An arginine sits at the end of a mostly hydrophobic strand in the target, a BppU N-terminal domain-containing protein from Acinetobacter. A 74-residue minibinder is modeled against this strand. All structures and binding effects here are computed, and none has been tested experimentally.

Target: MNLTIKTGNDFALLFIVRDADTREPLTLTDNMLFTAKIADASGKEIAVCDVTICDQTAIKGGVLLEVDKSITADWKVGKARTDVRLEIDGTVKNSNTISFTIEKSIS

Starting binder: SKSTETVNLSGLDLSKDGILYLIVPLPDSNGKLVEIVVAVTYKGDKVTVKAINRDNVEVEYDAKDKTVTVTLND

Co-folded model of the target and the binder:
Amino acid sequence: MNLTIKTGNDFALLFIVRDADTREPLTLTDNMLFTAKIADASGKEIAVCDVTICDQTAIKGGVLLEVDKSITADWKVGKARTDVRLEIDGTVKNSNTISFTIEKSIS
Amino acid sequence: SKSTETVNLSGLDLSKDGILYLIVPLPDSNGKLVEIVVAVTYKGDKVTVKAINRDNVEVEYDAKDKTVTVTLND
């Protein structure tokens, strides 16, 4: 994946949680605990994402990850990665890891 | 093969200029799910969409329904 993120830009990423077999979006409920962190290449945490369960009547399965521009402005150039951790009834699952490159804004 | 998925964005507050990244899994010709990353760029009332991590992907935004349709032509 060749995703590139500029420092000082707000970061927003939308996931749709789906059934692995049917691929249909799943309705998310209050007892689902989503967390997401961003780490640099050395494994150092550089952000904790704000995670929002979207309005399920509008975006079934939607989970929005956000990091404010004030945090991304301090990011150093390099590789970063994130995933989403779901905890439900004591069971923990992680999404696939998403990798991206951090670049300085020219403007 | 040709696979298609539609993502409804109507529940999001997109009043600011910016970029929203969508992760859209679609089956390739072997039935393996590949994740298509779509950049949704908002500037004023304009919304533009582009697949940024894979060729042979068509992306369309419908402003009336506020939906992004992603088609993988594998």
């Amino acid at each position: 994946m060749n995703l590139t993120i500029k420092t000082g830009n707000d970061f927003a990423l939308l996931f749709i949680v789906r059934d692995a077999d049917t691929r249909e979006p799943l309705t998310l409920t209050d007892n689902m605990l989503f967390t997401a962190k961003i780490a640099d290449a050395s494994g150092k945490e550089i952000a904790v994402c704000d995670v929002t369960i979207c309005d399920q009547t509008a975006i079934k399965g939607g989970v929005l990850l956000e990091v404010d521009k004030s945090i991304t402005a301090d990011w150093k150039v390099g590789k970063a990665r994130t995933d989403v951790r779901l905890e439900i009834d004591g069971t923990v699952k992680n999404s696939n890891t998403i990798s991206f490159t951090i670049e300085k804004s020219i403007s | 093969s040709k696979s298609t998925e539609t993502v409804n964005l109507s529940g999001l507050d997109l009043s600011k200029d910016g970029i929203l990244y969508l992760i859209v899994p679609l089956p390739d010709s072997n039935g393996k799910l590949v994740e298509i990353v779509v950049a949704v760029t908002y500037k004023g009332d304009k919304v533009t969409v582009k697949a940024i991590n894979r060729d042979n992907v068509e992306v369309e935004y419908d402003a009336k329904d506020k939906t992004v349709t992603v088609t993988l032509n594998d």

The binder's second strand pairs with target A12 and L14, while its E5 forms a salt bridge with target R18. Each mutant is compared with the parent, the best design so far. Substituted residues always belong to the binder, and the residues they contact belong to the target.

## Mutant 1

Q: V7, in the first strand, grazes L14. In the following loop, S10 grazes A58 and D13 has no steady contact. What does V7I+S10N+D13K do?

A: It scores above the start and becomes the parent. I7 brushes R18, N10 brushes A58 and I59, and K13 brushes L64. Binder L14 now packs on L64 and binder S15 hydrogen-bonds to E66, so the loop may sit better.

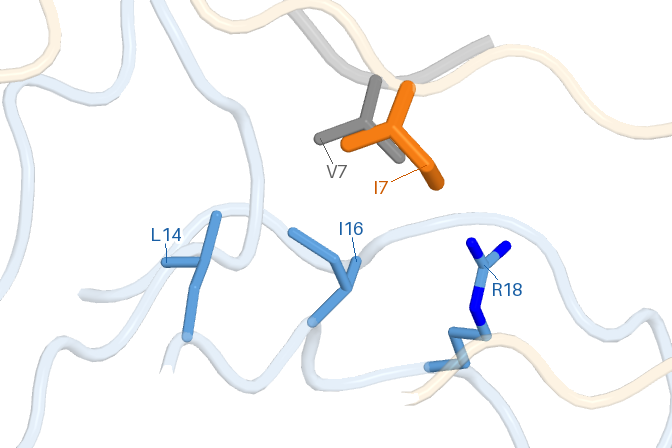
V7I beside target L14, I16 and R18, with the old side chain gray, the new one orange and target residues blue. In every panel, a dashed line is a polar contact in that particular model; some don't hold up in repeat predictions, and the text doesn't count them.

## Mutant 2

Q: E5 pairs with R18, loop residue L9 grazes L14 and I59, and loop residue I52 packs on L3. How does E5F+L9P+I52T fare?

A: The predicted loss is large. F5 packs on I16, P9 only brushes I59, and T52 moves to M1. Losing a polar partner for R18 may contribute, as may proline's constraint on the loop.

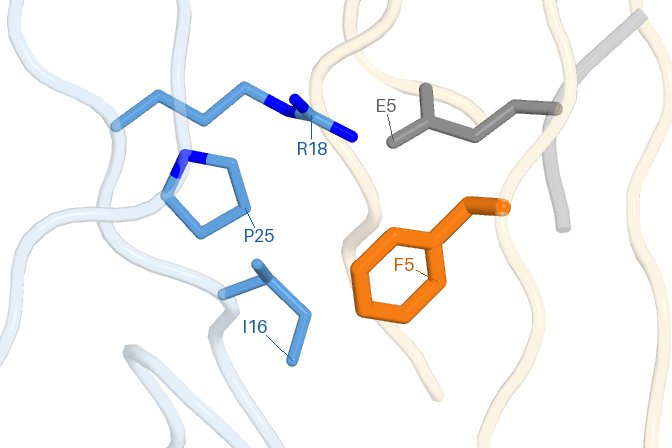
E5F with target I16, R18 and P25.

## Mutant 3

Q: N10 lightly touches A58 and I59, third-strand V37 packs on M1, and I52 packs on L3. What about N10P+V37T+I52V?

A: It scores below the parent. P10 has no steady contact, T37 packs on L3, and V52 only grazes N2 and L3. Hydrophobic cover of the target's N-terminus is probably thinner.

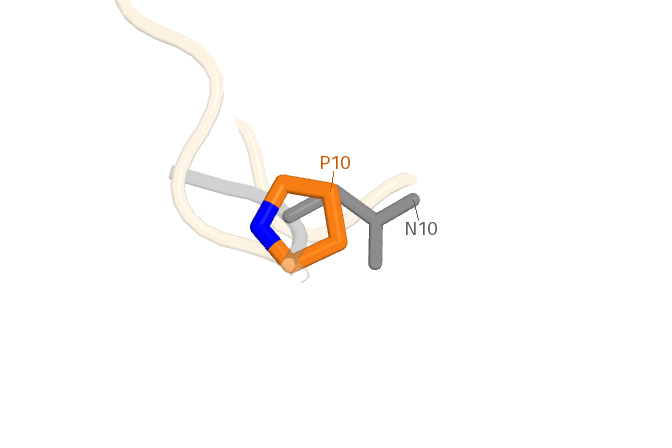
N10P, with no target residue near enough to draw.

## Mutant 4

Q: In the first loop, L9 brushes L14 and I59, and L12 packs on I59. Does L9A+L12F help?

A: It is computed to be strongly unfavorable. A9 loses contact, although F12 packs on both L14 and I59. The loop also releases L64 and E66, suggesting that the leucines help shape it.

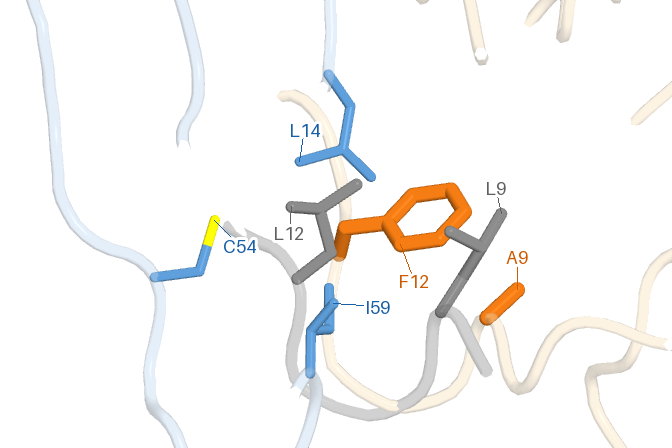
L12F and L9A with target L14, C54 and I59.

## Mutant 5

Q: N10 grazes A58 and I59, and loop residue S15 hydrogen-bonds to E66. Y21 packs on L3 and I5 and pairs its backbone with A12 and L14. What follows from N10A+S15P+Y21F?

A: The prediction is essentially unchanged, and the parent stays. A10 loses contact and P15 grazes D10, while F21 keeps the pairing and packs on L3 and L13. The tyrosine hydroxyl seems dispensable, though new packing by binder I7 could mask a cost.

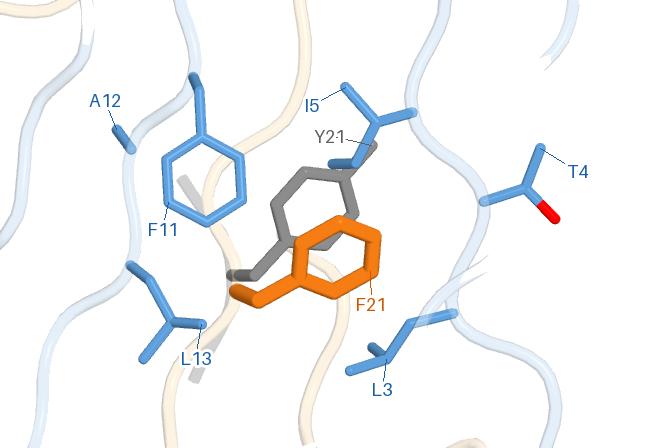
Y21F with target L3, I5, A12 and L13.

## Mutant 6

Q: E5 has its salt bridge to R18, while V24 and A39, in the second and third strands, lack steady contacts. How does E5Q+V24L+A39K compare?

A: This is a predicted gain, and it becomes the parent. Q5 hydrogen-bonds to R18, L24 grazes I16, and K39 stays off the target. The pose shifts: the loop leaves L64 and E66, binder I7 packs on I16 and I59, and binder N8 packs on A58. That packing may explain the gain, but no single substitution can be credited.

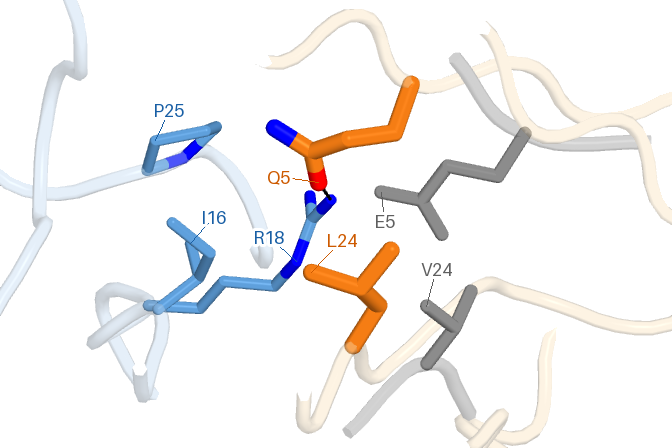
E5Q and V24L with target I16, R18 and P25.

## Mutant 7

Q: Q5 hydrogen-bonds to R18. In the second strand, I23 packs on L13, F15 and I98, and L26 grazes R18. What does Q5N+I23V+L26M do?

A: It is computed to be unfavorable. N5 only brushes R18, V23 no longer packs on F15, and M26 has no steady contact. The shorter side chains at 5 and 23 probably lack reach.

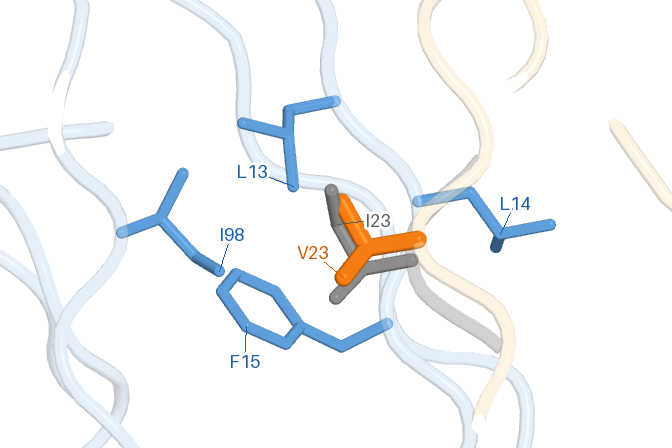
I23V with target L13, L14, F15 and I98.

## Mutant 8

Q: First-strand N8 packs on A58, S15 grazes D10, and second-strand L20 packs on A12 and L13. Where does N8D+S15T+L20M land?

A: It scores level with the parent, which is kept. D8 stays on A58, T15 loses contact, and M20 holds only A12. Binder K16 gains salt bridges to D10 and D68 but nears the like-charged K69, so the effects may cancel.

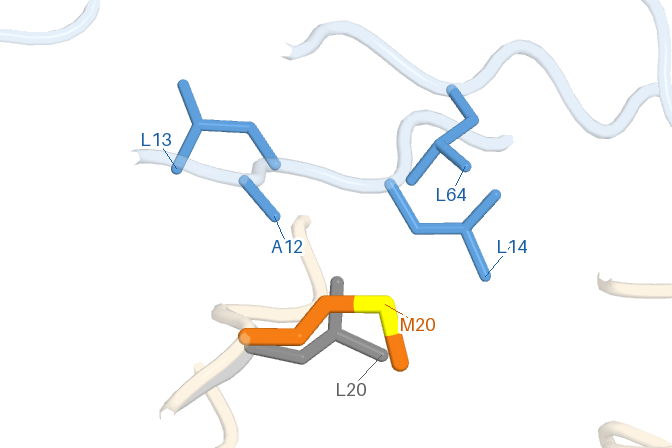
L20M with target A12, L13, L14 and L64.

## Mutant 9

Q: I23 rests on L13, F15 and I98. Further along the strand, P25 packs on R18 and makes a backbone hydrogen bond to it. Is I23V+P25E favorable?

A: The result is a predicted loss. V23 keeps its partners, and E25 keeps the hydrogen bond and adds a salt bridge to R23. However, both position 25 and binder L33 stop packing on R18, and the new charge pair apparently does not compensate.

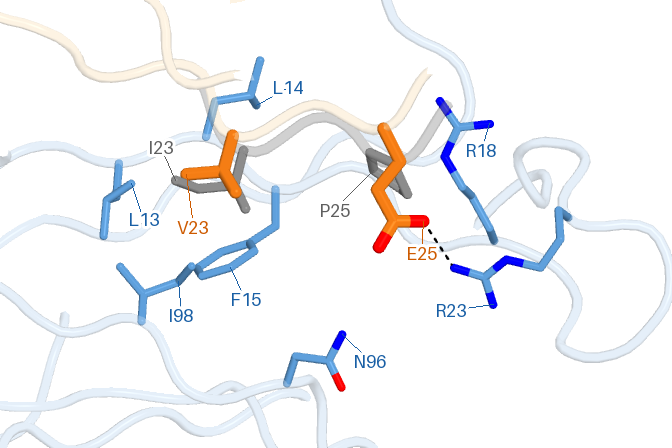
I23V and P25E with target L13, F15, R18, R23 and I98.

## Mutant 10

Q: N8 packs on A58 and I52 grazes N2 and L3. Y21 packs on L3 and L13 and hydrogen-bonds to the T4 backbone. What about N8Q+Y21N+I52V?

A: It scores far below the parent. Q8 stays on A58 and V52 grazes only N2. N21 keeps the pairing and its leucine neighbors but trades the T4 bond for one to the A12 backbone. A small amide probably covers these leucines less well than a ring does.

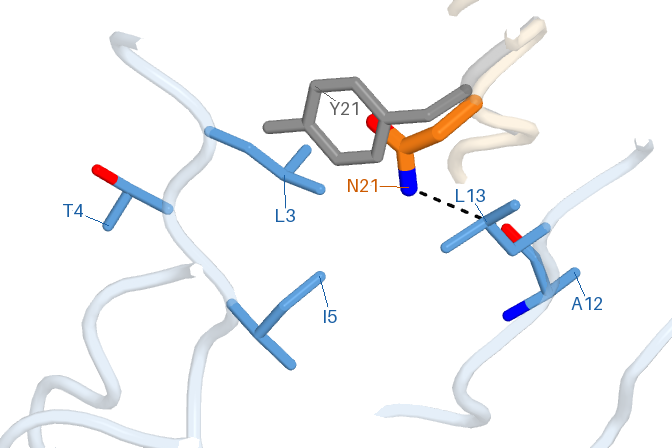
Y21N with target L3, T4, A12 and L13.

## Mutant 11

Q: I7 packs on I16 and I59, I23 packs on L13, F15 and I98, and I52 brushes N2 and L3. How does I7K+I23T+I52V fare?

A: It is computed to be very unfavorable. The binder cannot be placed reliably, so its contacts are unknown. Putting a charge and a hydroxyl against hydrophobic patches is a plausible cause.

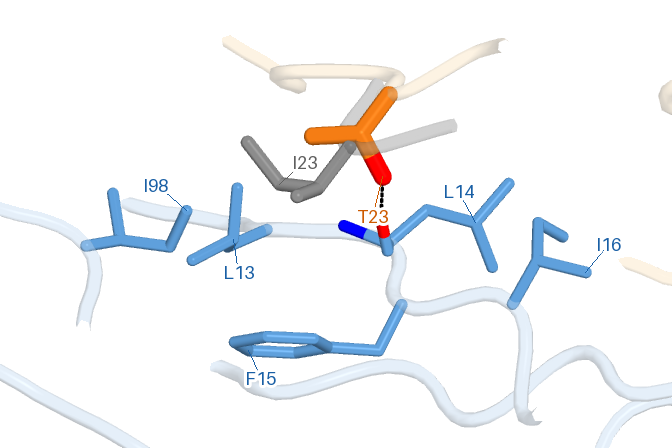
I23T with target L13, F15 and I98.

## Mutant 12

Q: Second-strand L22 packs on L14. In the third strand, L33 packs on R18 and E35 grazes M1, N96 and I98. What does L22M+L33K+E35R do?

A: A large loss is predicted. M22 still packs on L14 and R35 grazes N96, but K33 sits near the like-charged R18, and binder Q5 loses its hydrogen bond there. Repulsion likely contributes.

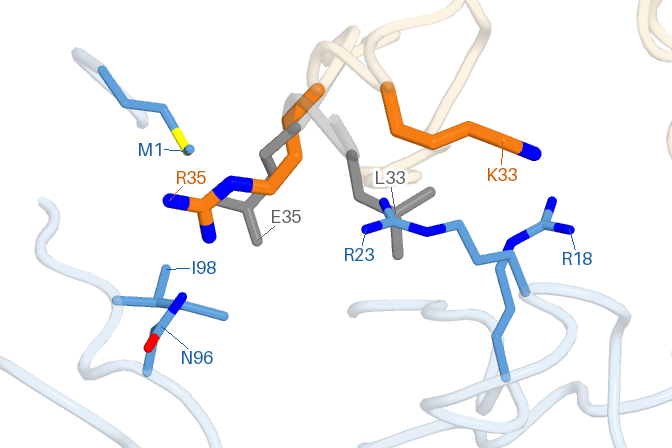
L33K and E35R with target M1, R18, R23, N96 and I98.

## Mutant 13

Q: Q5 hydrogen-bonds to R18, and L20 packs on A12 and L13. How does Q5W+L20I compare?

A: The mutant scores below the parent. W5 packs on target I16 and P25, and I20 on A12 and L64. The R18 bond is gone, binder I7 leaves I16, and binder I23 leaves F15. As with F5, a ring seems a poor exchange for a polar partner to R18.

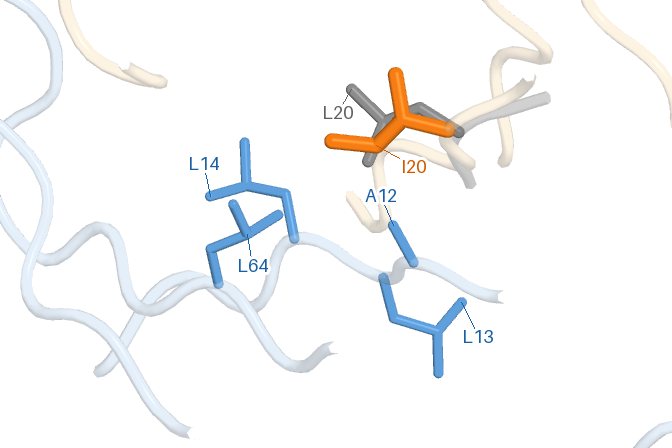
L20I with target A12, L13, L14 and L64.

## Mutant 14

Q: N8 packs on A58, L22 on L14, and I23 on L13, F15 and I98. What follows from N8Y+L22W+I23L?

A: The predicted loss is large. Y8 and L23 keep the old partners, and W22 adds I16, while binder I7 loses I16 and binder Y21 loses L13. Tryptophan may crowd the interface, though the contacts do not single out a cause.

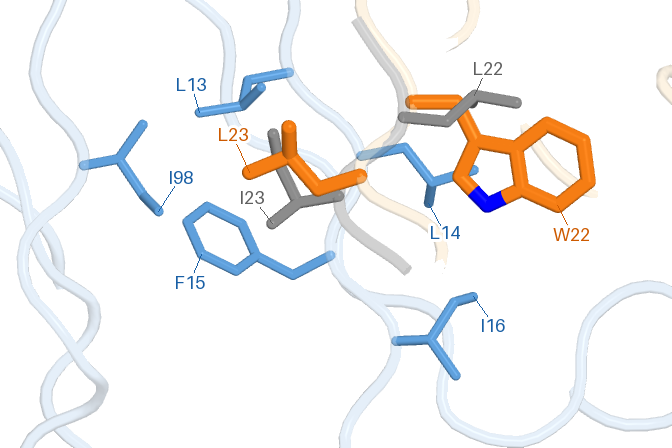
I23L and L22W with target L13, L14, F15, I16 and I98.

## Mutant 15

Q: Loop residue G11 brushes C54, D55, A58 and I59, while N30, in another loop, has no steady contact. What about G11A+N30K?

A: It is computed to be favorable and becomes the parent. A11 packs on I59 and K30 grazes R23, while binder N8 stops packing on A58. The added methyl may fill space and steady the loop, though its effect is not isolated.

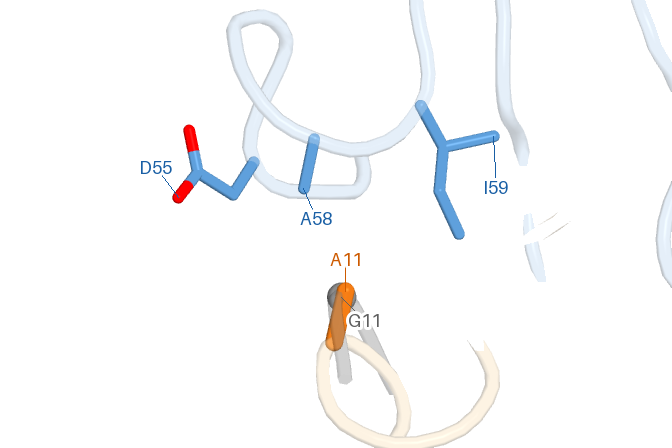
G11A with target D55, A58 and I59.

## Mutant 16

Q: I7 packs on L14, I16 and I59, and L24 packs on I16. How does I7V+L24Q fare?

A: It scores far below the parent. V7 holds only L14, and Q24 merely grazes L14 and I16. Both substitutions withdraw packing from I16, which is the likely reason.

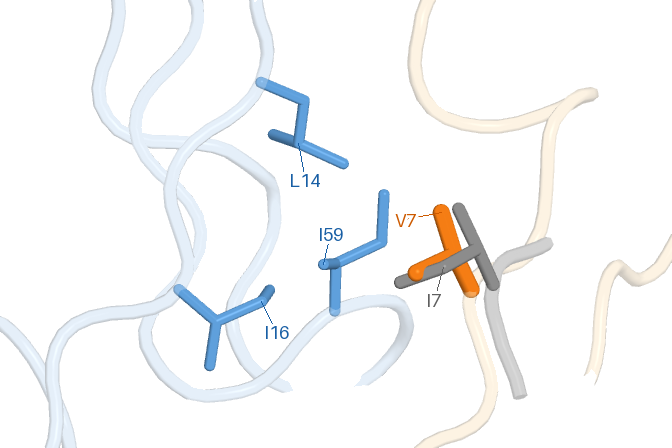
I7V with target L14, I16 and I59.

## What the target wants

Mutant 15 is the best design overall. It carries E5Q+V7I+S10N+G11A+D13K+V24L+N30K+A39K and scores far above the start, with a confidently predicted interface.

Final binder: SKSTQTINLNALKLSKDGILYLILPLPDSKGKLVEIVVKVTYKGDKVTVKAINRDNVEVEYDAKDKTVTVTLND

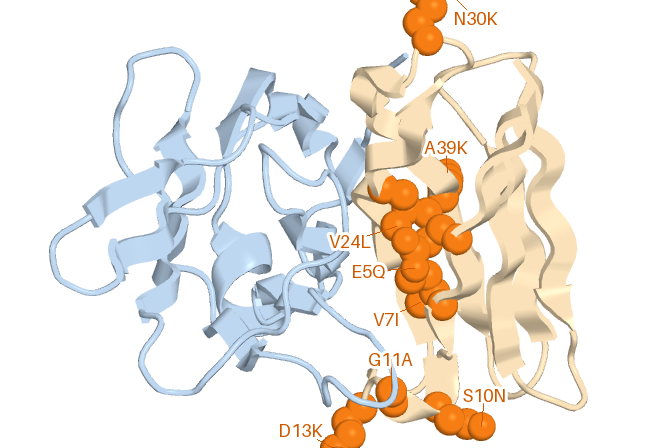
The final complex, with the target pale blue, the binder pale orange and side chains that differ from the start as orange spheres.

Because substitutions come in groups, each positional preference is an inference. The predictions favor a binder strand whose backbone pairs with target A12, L14 and I16, with hydrophobic side chains on both faces. On one face, an aromatic ring at binder 21 covers target L3 and L13, and isoleucine at 23 meets F15 and I98. On the other, binder L22, L24 and I7, with A11 and L12 in the loop, cover target L14, I16 and I59.

At the ends of the site, the predictions favor binder Q5 hydrogen-bonding to target R18, binder P25 and L33 packing on that arginine, and binder V37 and I52 covering target L3.

They disfavor short or polar replacements at binder 7, 23, 24 and 52, asparagine at 21, rings at 5, tryptophan at 22, lysine at 33 and replacement of L9. Binder 15 appears more tolerant.